# Stepwise replacements in a nanobody against a HEAT repeat protein

The starting design was a 122-residue nanobody (VHH), modelled with all three complementarity-determining regions (CDRs) against a mostly helical surface of a HEAT repeat protein from Pseudomonadota. All structures and binding outcomes were computed, not measured. Numbering runs sequentially along each chain and follows no antibody scheme.

Target sequence (possibly one domain of the protein): MIARGVPDELLYVPIVISMDPPDFQWSQAICISLASHPHVNVRGNAILGFGHLARTCRRIDAAAVVPLIAAALQDESAYVRGHADDAAGDLLHYLDVRVPGHES

Starting design: EVQLVESGGGLVQPGGSLTLSCAASGFTVSSSIMAWYRQAPGKKRELVAGILSGVKNHYMDSVKGRFTISRDNAKNSVYLQMNSLRAEDTAVYYCARLPPFARQSGGSYWSWGQGTLVTVSS

Modelled complex:
Amino acid sequence: MIARGVPDELLYVPIVISMDPPDFQWSQAICISLASHPHVNVRGNAILGFGHLARTCRRIDAAAVVPLIAAALQDESAYVRGHADDAAGDLLHYLDVRVPGHES
Amino acid sequence: EVQLVESGGGLVQPGGSLTLSCAASGFTVSSSIMAWYRQAPGKKRELVAGILSGVKNHYMDSVKGRFTISRDNAKNSVYLQMNSLRAEDTAVYYCARLPPFARQSGGSYWSWGQGTLVTVSS
């Protein structure tokens, strides 16, 4: 991962901008853009970032984001599915927003 | 050594234009989140515009349609084109970079230049 250079920088971007967002709309847009990235760690971290935004900003664009988390719960990658479960849990806990396919 | 050097600030009349430049060294602009912030006297520093490769550029509401952020990868530089300037745009403008590794001590993740002053006055 670090040997490729570019994935490592992209890997941390969704985590950093969602845990200390410079602007909610911009941080959310970055995570939305990266949520379909071919690299499993990049898209998984983008999905996790939606949960972070629920906590740090106490808001989400549910119409745009809920379908992305729902699709990620069915991702081919266990890494992505695990982060989708965490993000769905955060949306429920902080925002009372339910993601289809999420248990709890 | 990471450096961000802003230039292009100055005195301009309302309705005028300026182009701010940010020359970067010690890292590659094309692979970083880059932004322009501004700080008016007695006010908090605020995000003006942001750029990340592959993501739509971001602007604060009050500057949308008037300001354009851009990047020149060959010159390792970021620009802010400011049109239709207003008195409320008067501020010190800072180029900023989000480093690939964050500090975890609760401080800002951003690296800053020294700033360039823009004064919009009749």
């Amino acid at each position: 991962m670090i040997a490729r250079g570019v994935p490592d920088e992209l890997l941390y971007v969704p985590i950093v901008i969602s845990m200390d967002p410079p602007d909610f709309q911009w941080s959310q847009a970055i995570c939305i853009s990266l949520a379909s990235h071919p690299h499993v760690n990049v898209r998984g971290n983008a999905i996790l970032g939606f949960g972070h935004l629920a906590r740090t900003c106490r808001r989400i664009d549910a119409a745009a984001v809920v379908p992305l988390i729902a699709a990620a719960l069915q991702d081919e990658s266990a890494y992505v599915r695990g982060h989708a479960d965490d993000a769905a849990g955060d949306l429920l806990h902080y925002l009372d927003v339910r993601v289809p396919g999420h248990e709890s | 050594e990471v450096q961000l050097v802003e230039s292009g600030g100055g005195l301009v009349q309302p309705g005028g234009s300026l182009t701010l430049s940010c020359a970067a060294s010690g890292f590659t602009v094309s692979s970083s989140i880059m932004a322009w912030y501004r700080q008016a006297p007695g006010k908090k520093r605020e995000l003006v515009a942001g750029i990340l490769s592959g993501v739509k550029n971001h602007y604060m509401d009050s500057v949308k349609g008037r300001f354009t952020i851009s990047r020149d990868n060959a010159k390792n530089s970021v620009y802010l084109q400011m049109n239709s300037l207003r008195a409320e745009d008067t501020a010190v403008y800072y180029c900023a970079r989000l480093p690939p590794f964050a500090r975890q001590s609760g401080g800002s993740y951003w690296s800053w230049g020294q700033g360039t002053l823009v004064t919009v006055s009749s």

The target's Trp26 lay among binder residues Ile33, Ala35, Leu47, His58 and Trp110. In CDR2, Leu52 and Val55 rested on target Ile30, while Leu98 and Tyr109 of CDR3 covered target Val16. Ser31 of CDR1 formed a hydrogen bond with target Glu9.

Every replacement was made in the binder. Each mutant was compared with the parent sequence, meaning the best design up to that point.

## 1. I51L and V55M

The mutant carrying I51L and V55M in CDR2 ranked worse than the starting design and was discarded. Residue 51 only grazed target Trp26, whether isoleucine or leucine. The longer Met55 kept valine's contacts with target Ile30 and Ser33 and also reached Leu34, so the contacts did not explain the decline.

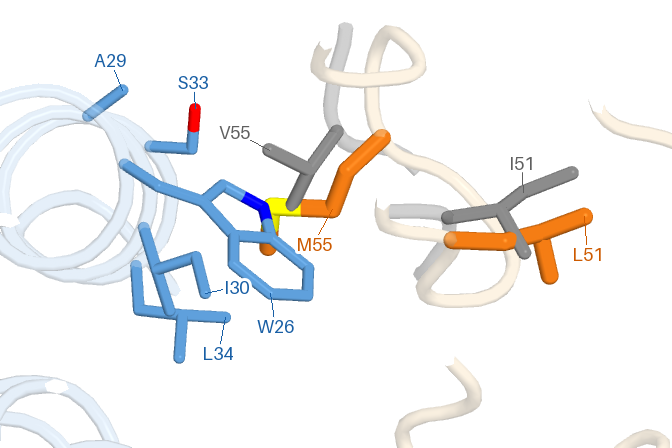
V55M and I51L near target Trp26, Ala29, Ile30, Ser33 and Leu34, with old side chains in gray, new ones in orange and target residues in blue. The close-ups each come from a single predicted structure, whose polar contacts are dashed; the description keeps to bonds found in a majority of the models.

## 2. G50K and L52F

With G50K and L52F in CDR2, the nanobody was far less likely to bind, by the model, and the pair was dropped. Gly50 had lightly touched target Trp26, and Leu52 had lain against target Ile30. The mutant could not be placed reliably on the target. A long, charged lysine may have fitted poorly beside the tryptophan, although this mutant alone could not separate the two replacements.

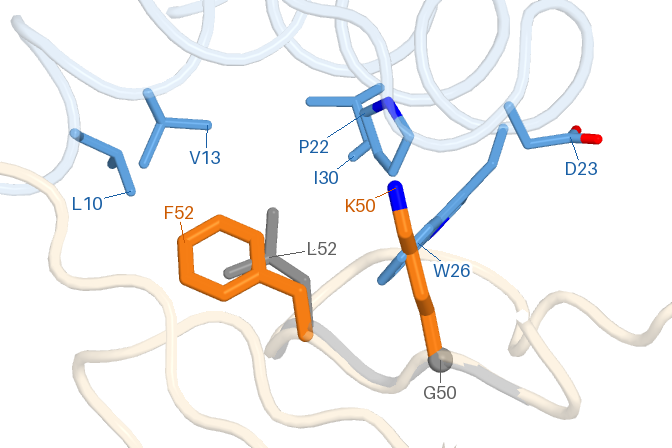
L52F and G50K laid onto the earlier design's pose, with target Leu10, Val13, Pro22, Asp23, Trp26 and Ile30.

## 3. G107N

G107N in CDR3 left predicted affinity about the same, and the parent sequence was retained. Neither glycine nor asparagine made lasting contact with the target. Elsewhere, binder Phe101 gained a contact with target Asp8 and binder Trp110 lost one with target Trp26, without evident net effect.

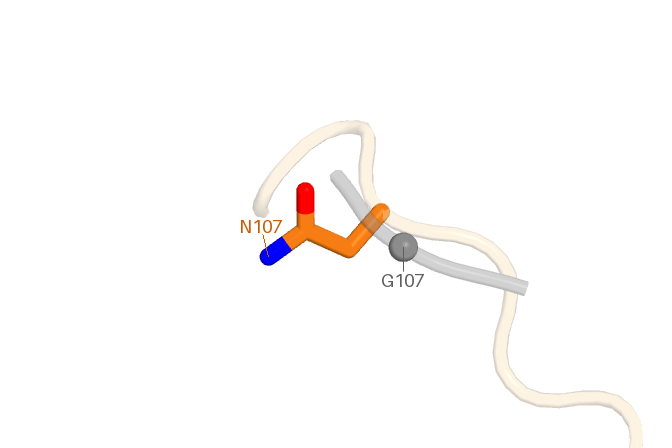
G107N, with no target residue close enough to be drawn.

## 4. L52T and W110L

Predicted affinity was far lower after L52T in CDR2 and W110L in CDR3, so neither was kept. Leu52 had covered target Ile30, and Trp110 had met target Pro22 and Trp26. No dependable binding pose emerged for the mutant. Both replacements reduced hydrophobic surface, a plausible cause, but their separate effects were unknown.

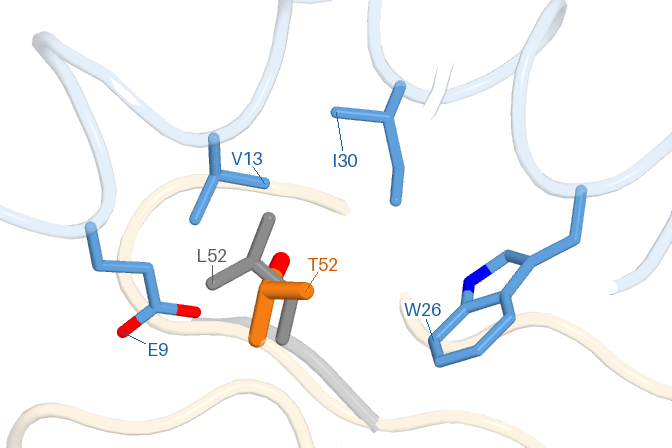
L52T with target Glu9, Val13, Trp26 and Ile30.

## 5. L52F

On its own, L52F ranked better, and this mutant became the parent sequence. Where leucine had met only target Ile30, phenylalanine reached Leu10, Val13, Ile30 and Leu34. The broad ring probably filled this nonpolar patch between helices more completely. Binder Ile33 also gained target Ile17 and Ile30, and binder Val55 gained target Ala29, while binder Ala35 lost target Trp26. The result pointed to G50K as the likely liability in mutant 2.

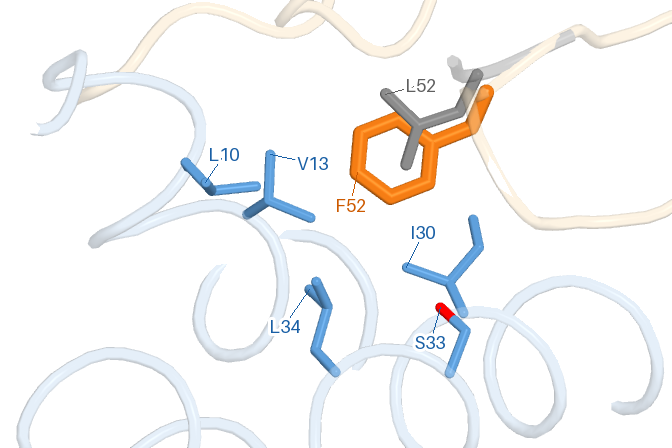
L52F with target Leu10, Val13, Ile30, Ser33 and Leu34.

## 6. G50F

G50F was expected to hurt binding severely and was not adopted. Glycine had sat just within reach of target Trp26, whereas the phenylalanine mutant had no well-defined position on the target. Because glycine lacks a side chain, it may have left room for the tryptophan that an added ring would occupy.

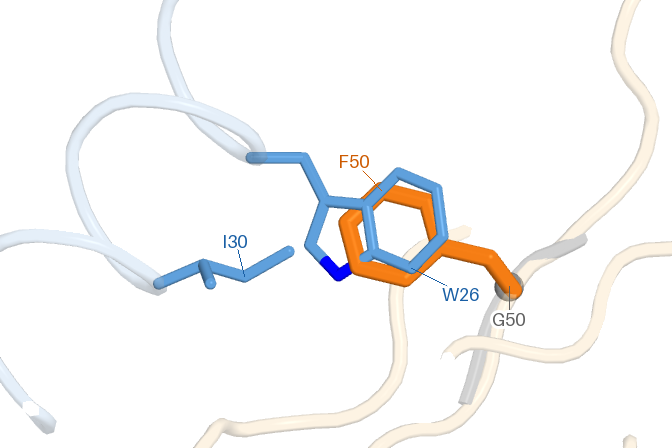
G50F laid onto the earlier design's pose, with target Trp26 and Ile30.

## 7. R97N

The CDR3 replacement R97N ranked about level with the parent sequence, which stayed in place. Arg97 had formed a salt bridge with target Glu9, and the shorter, neutral asparagine made no persistent contact. The bridge apparently contributed little, as is common when water competes for the charged groups.

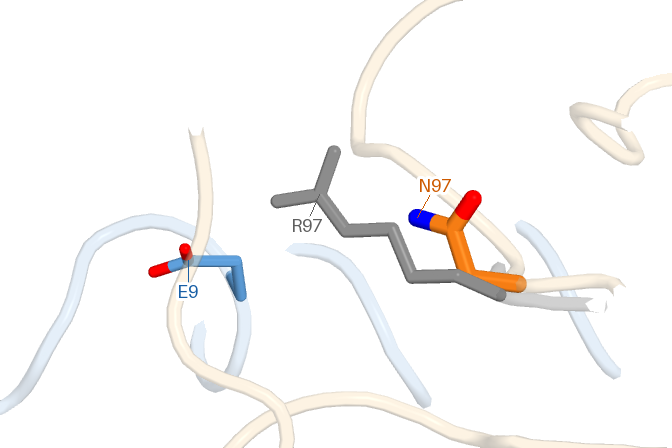
R97N with target Glu9.

## 8. G50W and R97H

Combining G50W with R97H gave a mutant that ranked far worse and was set aside. The parent sequence had offered a glancing contact from Gly50 to target Trp26 and a salt bridge from Arg97 to target Glu9, but the mutant's placement was uncertain. Since losing Arg97 had been tolerated and enlarging residue 50 had not, the new tryptophan was the likelier cause, though it was not tested alone.

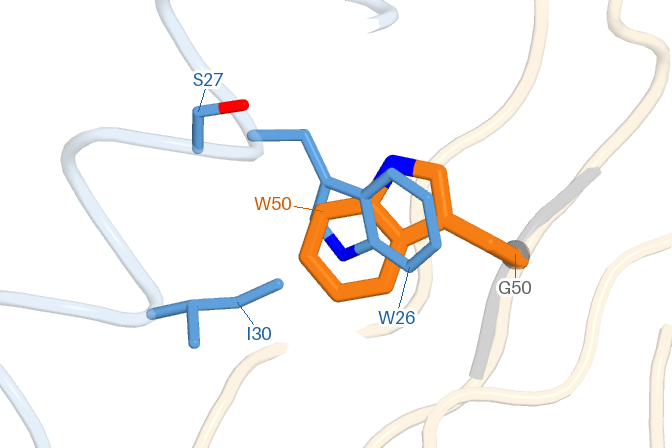
G50W laid onto the earlier design's pose, with target Trp26, Ser27 and Ile30.

## 9. S32Y

S32Y in CDR1 lowered predicted affinity and was not carried forward. Serine had only brushed target Glu9, whereas tyrosine lay against it and formed a hydrogen bond. However, the binder lost the Arg97 salt bridge, along with contacts from Phe52 to target Leu10 and from Pro100 to target Asp8. Accommodating the ring may have cost more across the interface than it returned locally.

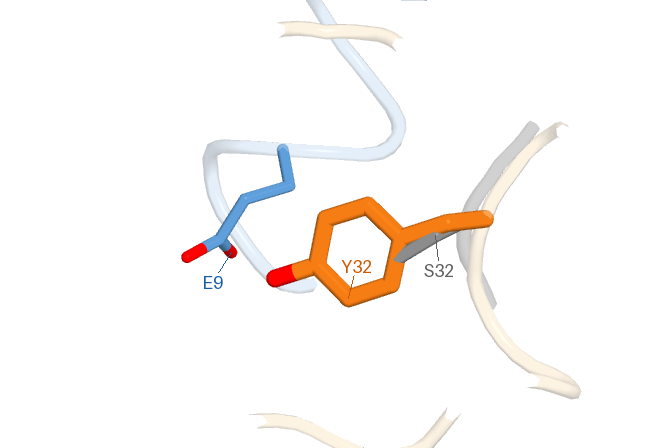
S32Y with target Glu9.

## 10. G50P

By the model, G50P made binding far less likely, and glycine was retained. The light contact with target Trp26 gave way to a complex with no trustworthy arrangement. Proline is compact, but it both adds atoms and restricts the backbone, so this site may have needed glycine's size, its conformational freedom or both.

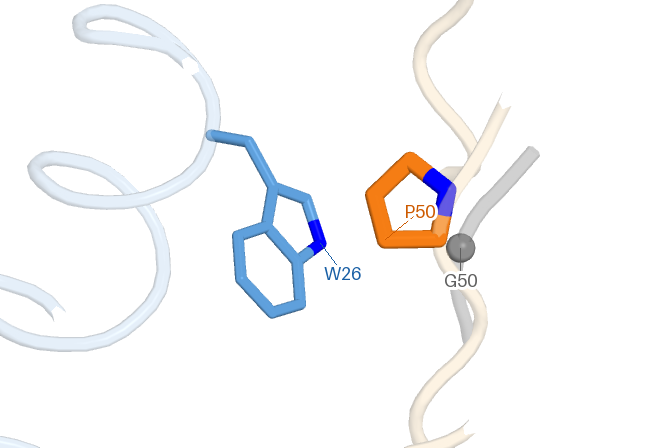
G50P with target Trp26.

## 11. G50L

The G50L mutant ranked far worse and was discarded. Leucine took the place of the glycine bordering target Trp26, and again no credible pose was found. Charged, aromatic, cyclic and aliphatic residues had now fared alike here, which suggested a lack of space more than a mismatch of chemistry.

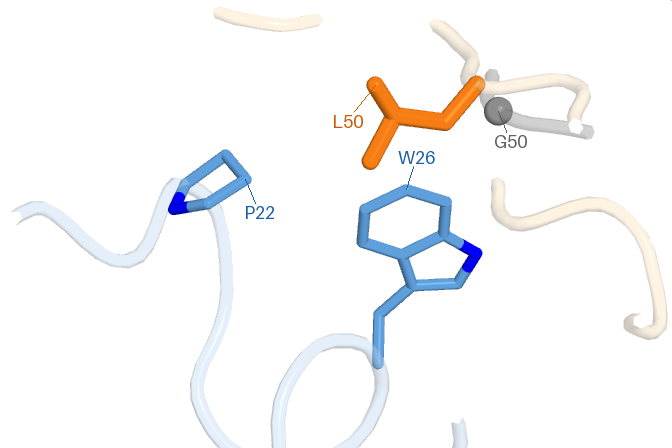
G50L with target Pro22 and Trp26.

## 12. F27Y and Y109K

Together, F27Y in CDR1 and Y109K in CDR3 were expected to hurt, and the parent sequence stood. Residue 27 lost a marginal contact with target Glu9. Tyr109 had rested on target Val16 and Asp20, but lysine held neither, despite a charge complementary to the aspartate. Binder Phe52 and Pro100 also lost target Leu10 and Asp8, respectively. Removing the aromatic ring at 109 was a plausible, though unisolated, cause.

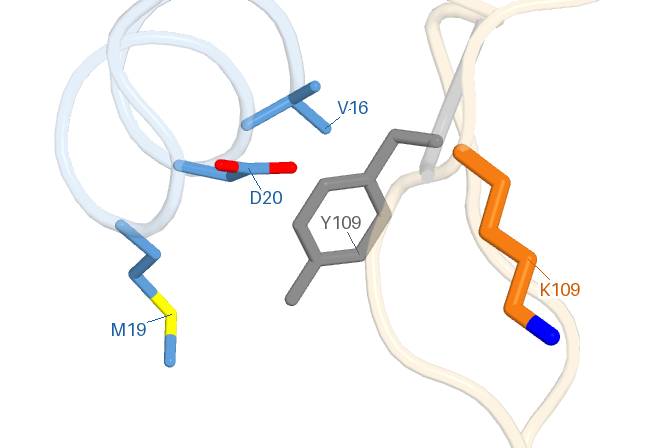
Y109K with target Val16, Met19 and Asp20.

## 13. P100G and R103P

Predicted affinity was higher with P100G and R103P in CDR3, and both entered the parent sequence. Pro100 had contacted target Asp8 and Glu9, whereas Gly100 had no stable partner, nor did residue 103 before or after. The pose shifted, bringing binder Leu98 onto target Val13 and binder Pro99 onto target Glu9. Meanwhile, binder Ile33 lost target Ile17 and binder Tyr109 lost target Asp20. Loosening the loop at one point and stiffening it at another may have seated neighbouring residues better, but neither replacement could be credited alone.

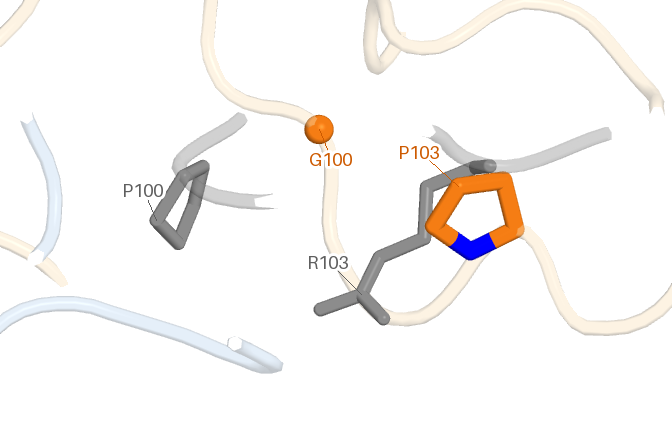
P100G and R103P, with the old binder laid onto the new pose and no target residue close enough to be drawn.

## 14. A102S and Q104P

Adding A102S and Q104P to CDR3 made the nanobody less likely to bind, by the model, and both were rejected. Neither original residue had engaged the target consistently. Ser102 stayed free, while Pro104 reached target Tyr12. In a shifted pose, binder Ser31 gained packing against target Pro7 and Glu9, and binder Ile33 regained target Ile17, but binder Leu98 left target Val13. The loop may have settled less favorably, although the contacts gave no clear explanation.

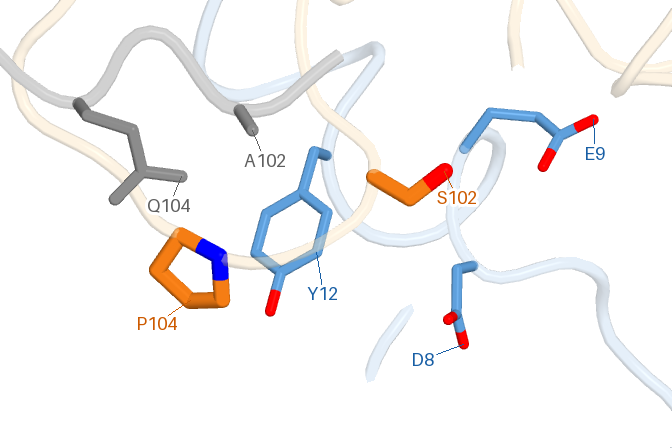
A102S and Q104P, with the old binder laid onto the new pose, near target Asp8, Glu9 and Tyr12.

## 15. G54P

G54P in CDR2 gave far lower predicted affinity and was not kept. Both glycine and proline merely skimmed target Ser33. The pose moved, however, separating binder Phe52 from target Leu34 and binder Pro99 from target Glu9. Glycine in a turn often adopts backbone angles closed to proline, so the replacement may have distorted the loop that presented Phe52.

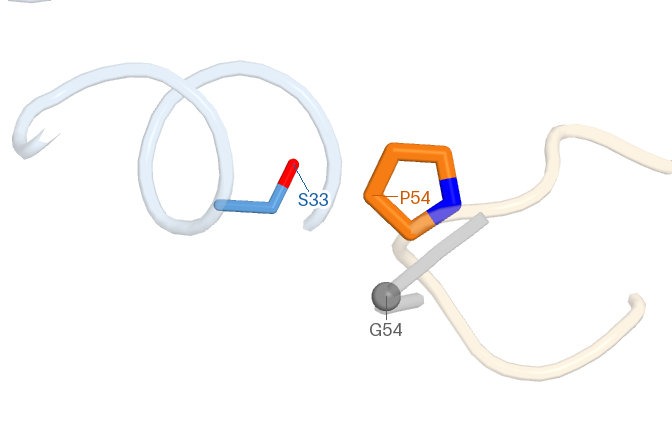
G54P with target Ser33.

## 16. I33V

I33V in CDR1 was expected to make little difference, and isoleucine stayed. Valine, one carbon smaller, preserved the contacts with target Val13, Trp26 and Ile30. Binder Ser31, Phe52 and Pro99 gained target Pro7, Val13 and Tyr12, respectively, while binder Leu98 lost target Val13. Either branched hydrophobic residue appeared adequate here.

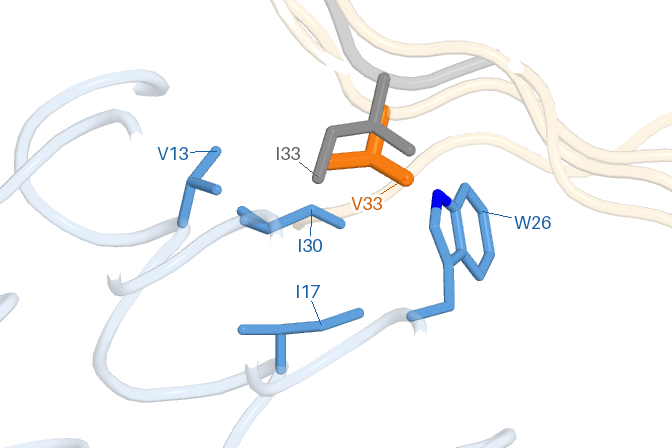
I33V with target Val13, Ile17, Trp26 and Ile30.

## Final design

The best design was mutant 13, which carried L52F, P100G and R103P. It ranked far better than the starting design, and its interface was predicted with confidence.

Final sequence: EVQLVESGGGLVQPGGSLTLSCAASGFTVSSSIMAWYRQAPGKKRELVAGIFSGVKNHYMDSVKGRFTISRDNAKNSVYLQMNSLRAEDTAVYYCARLPGFAPQSGGSYWSWGQGTLVTVSS

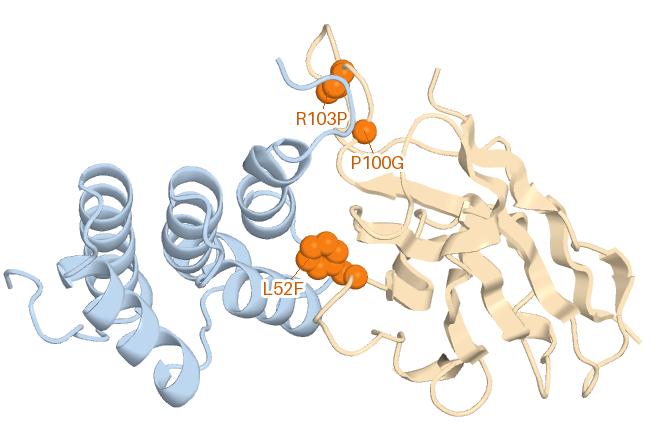
The whole final complex, with the target in pale blue, the binder in pale orange and the side chains changed by L52F, P100G and R103P as orange spheres.

## What the target wanted from a binder

The predictions favored hydrophobic coverage of the target's helices. Binder position 52 did best with an aromatic ring, which finally lay against target Leu10, Ile30 and Leu34. Target Trp26 was enclosed by binder Leu47, His58, Trp110 and a branched aliphatic residue at 33. Binder Val55 covered target Ala29 and Ile30, while binder Leu98, Pro99 and Tyr109 supplied nonpolar surface around target Val13, Val16 and Ile17. Binder Ser31 and Arg97 made polar contacts with target Glu9, although the salt bridge appeared dispensable.

The predictions also favored glycine at binder positions 50 and 54, and the pairing of Gly100 with Pro103, probably for reasons of space and loop shape. They disfavored every side chain tried at 50, proline at 54, tyrosine at 32, and the double replacements that removed Tyr109 or Trp110. An added contact was not enough by itself, since mutants 1, 9 and 14 each gained contacts and still ranked worse.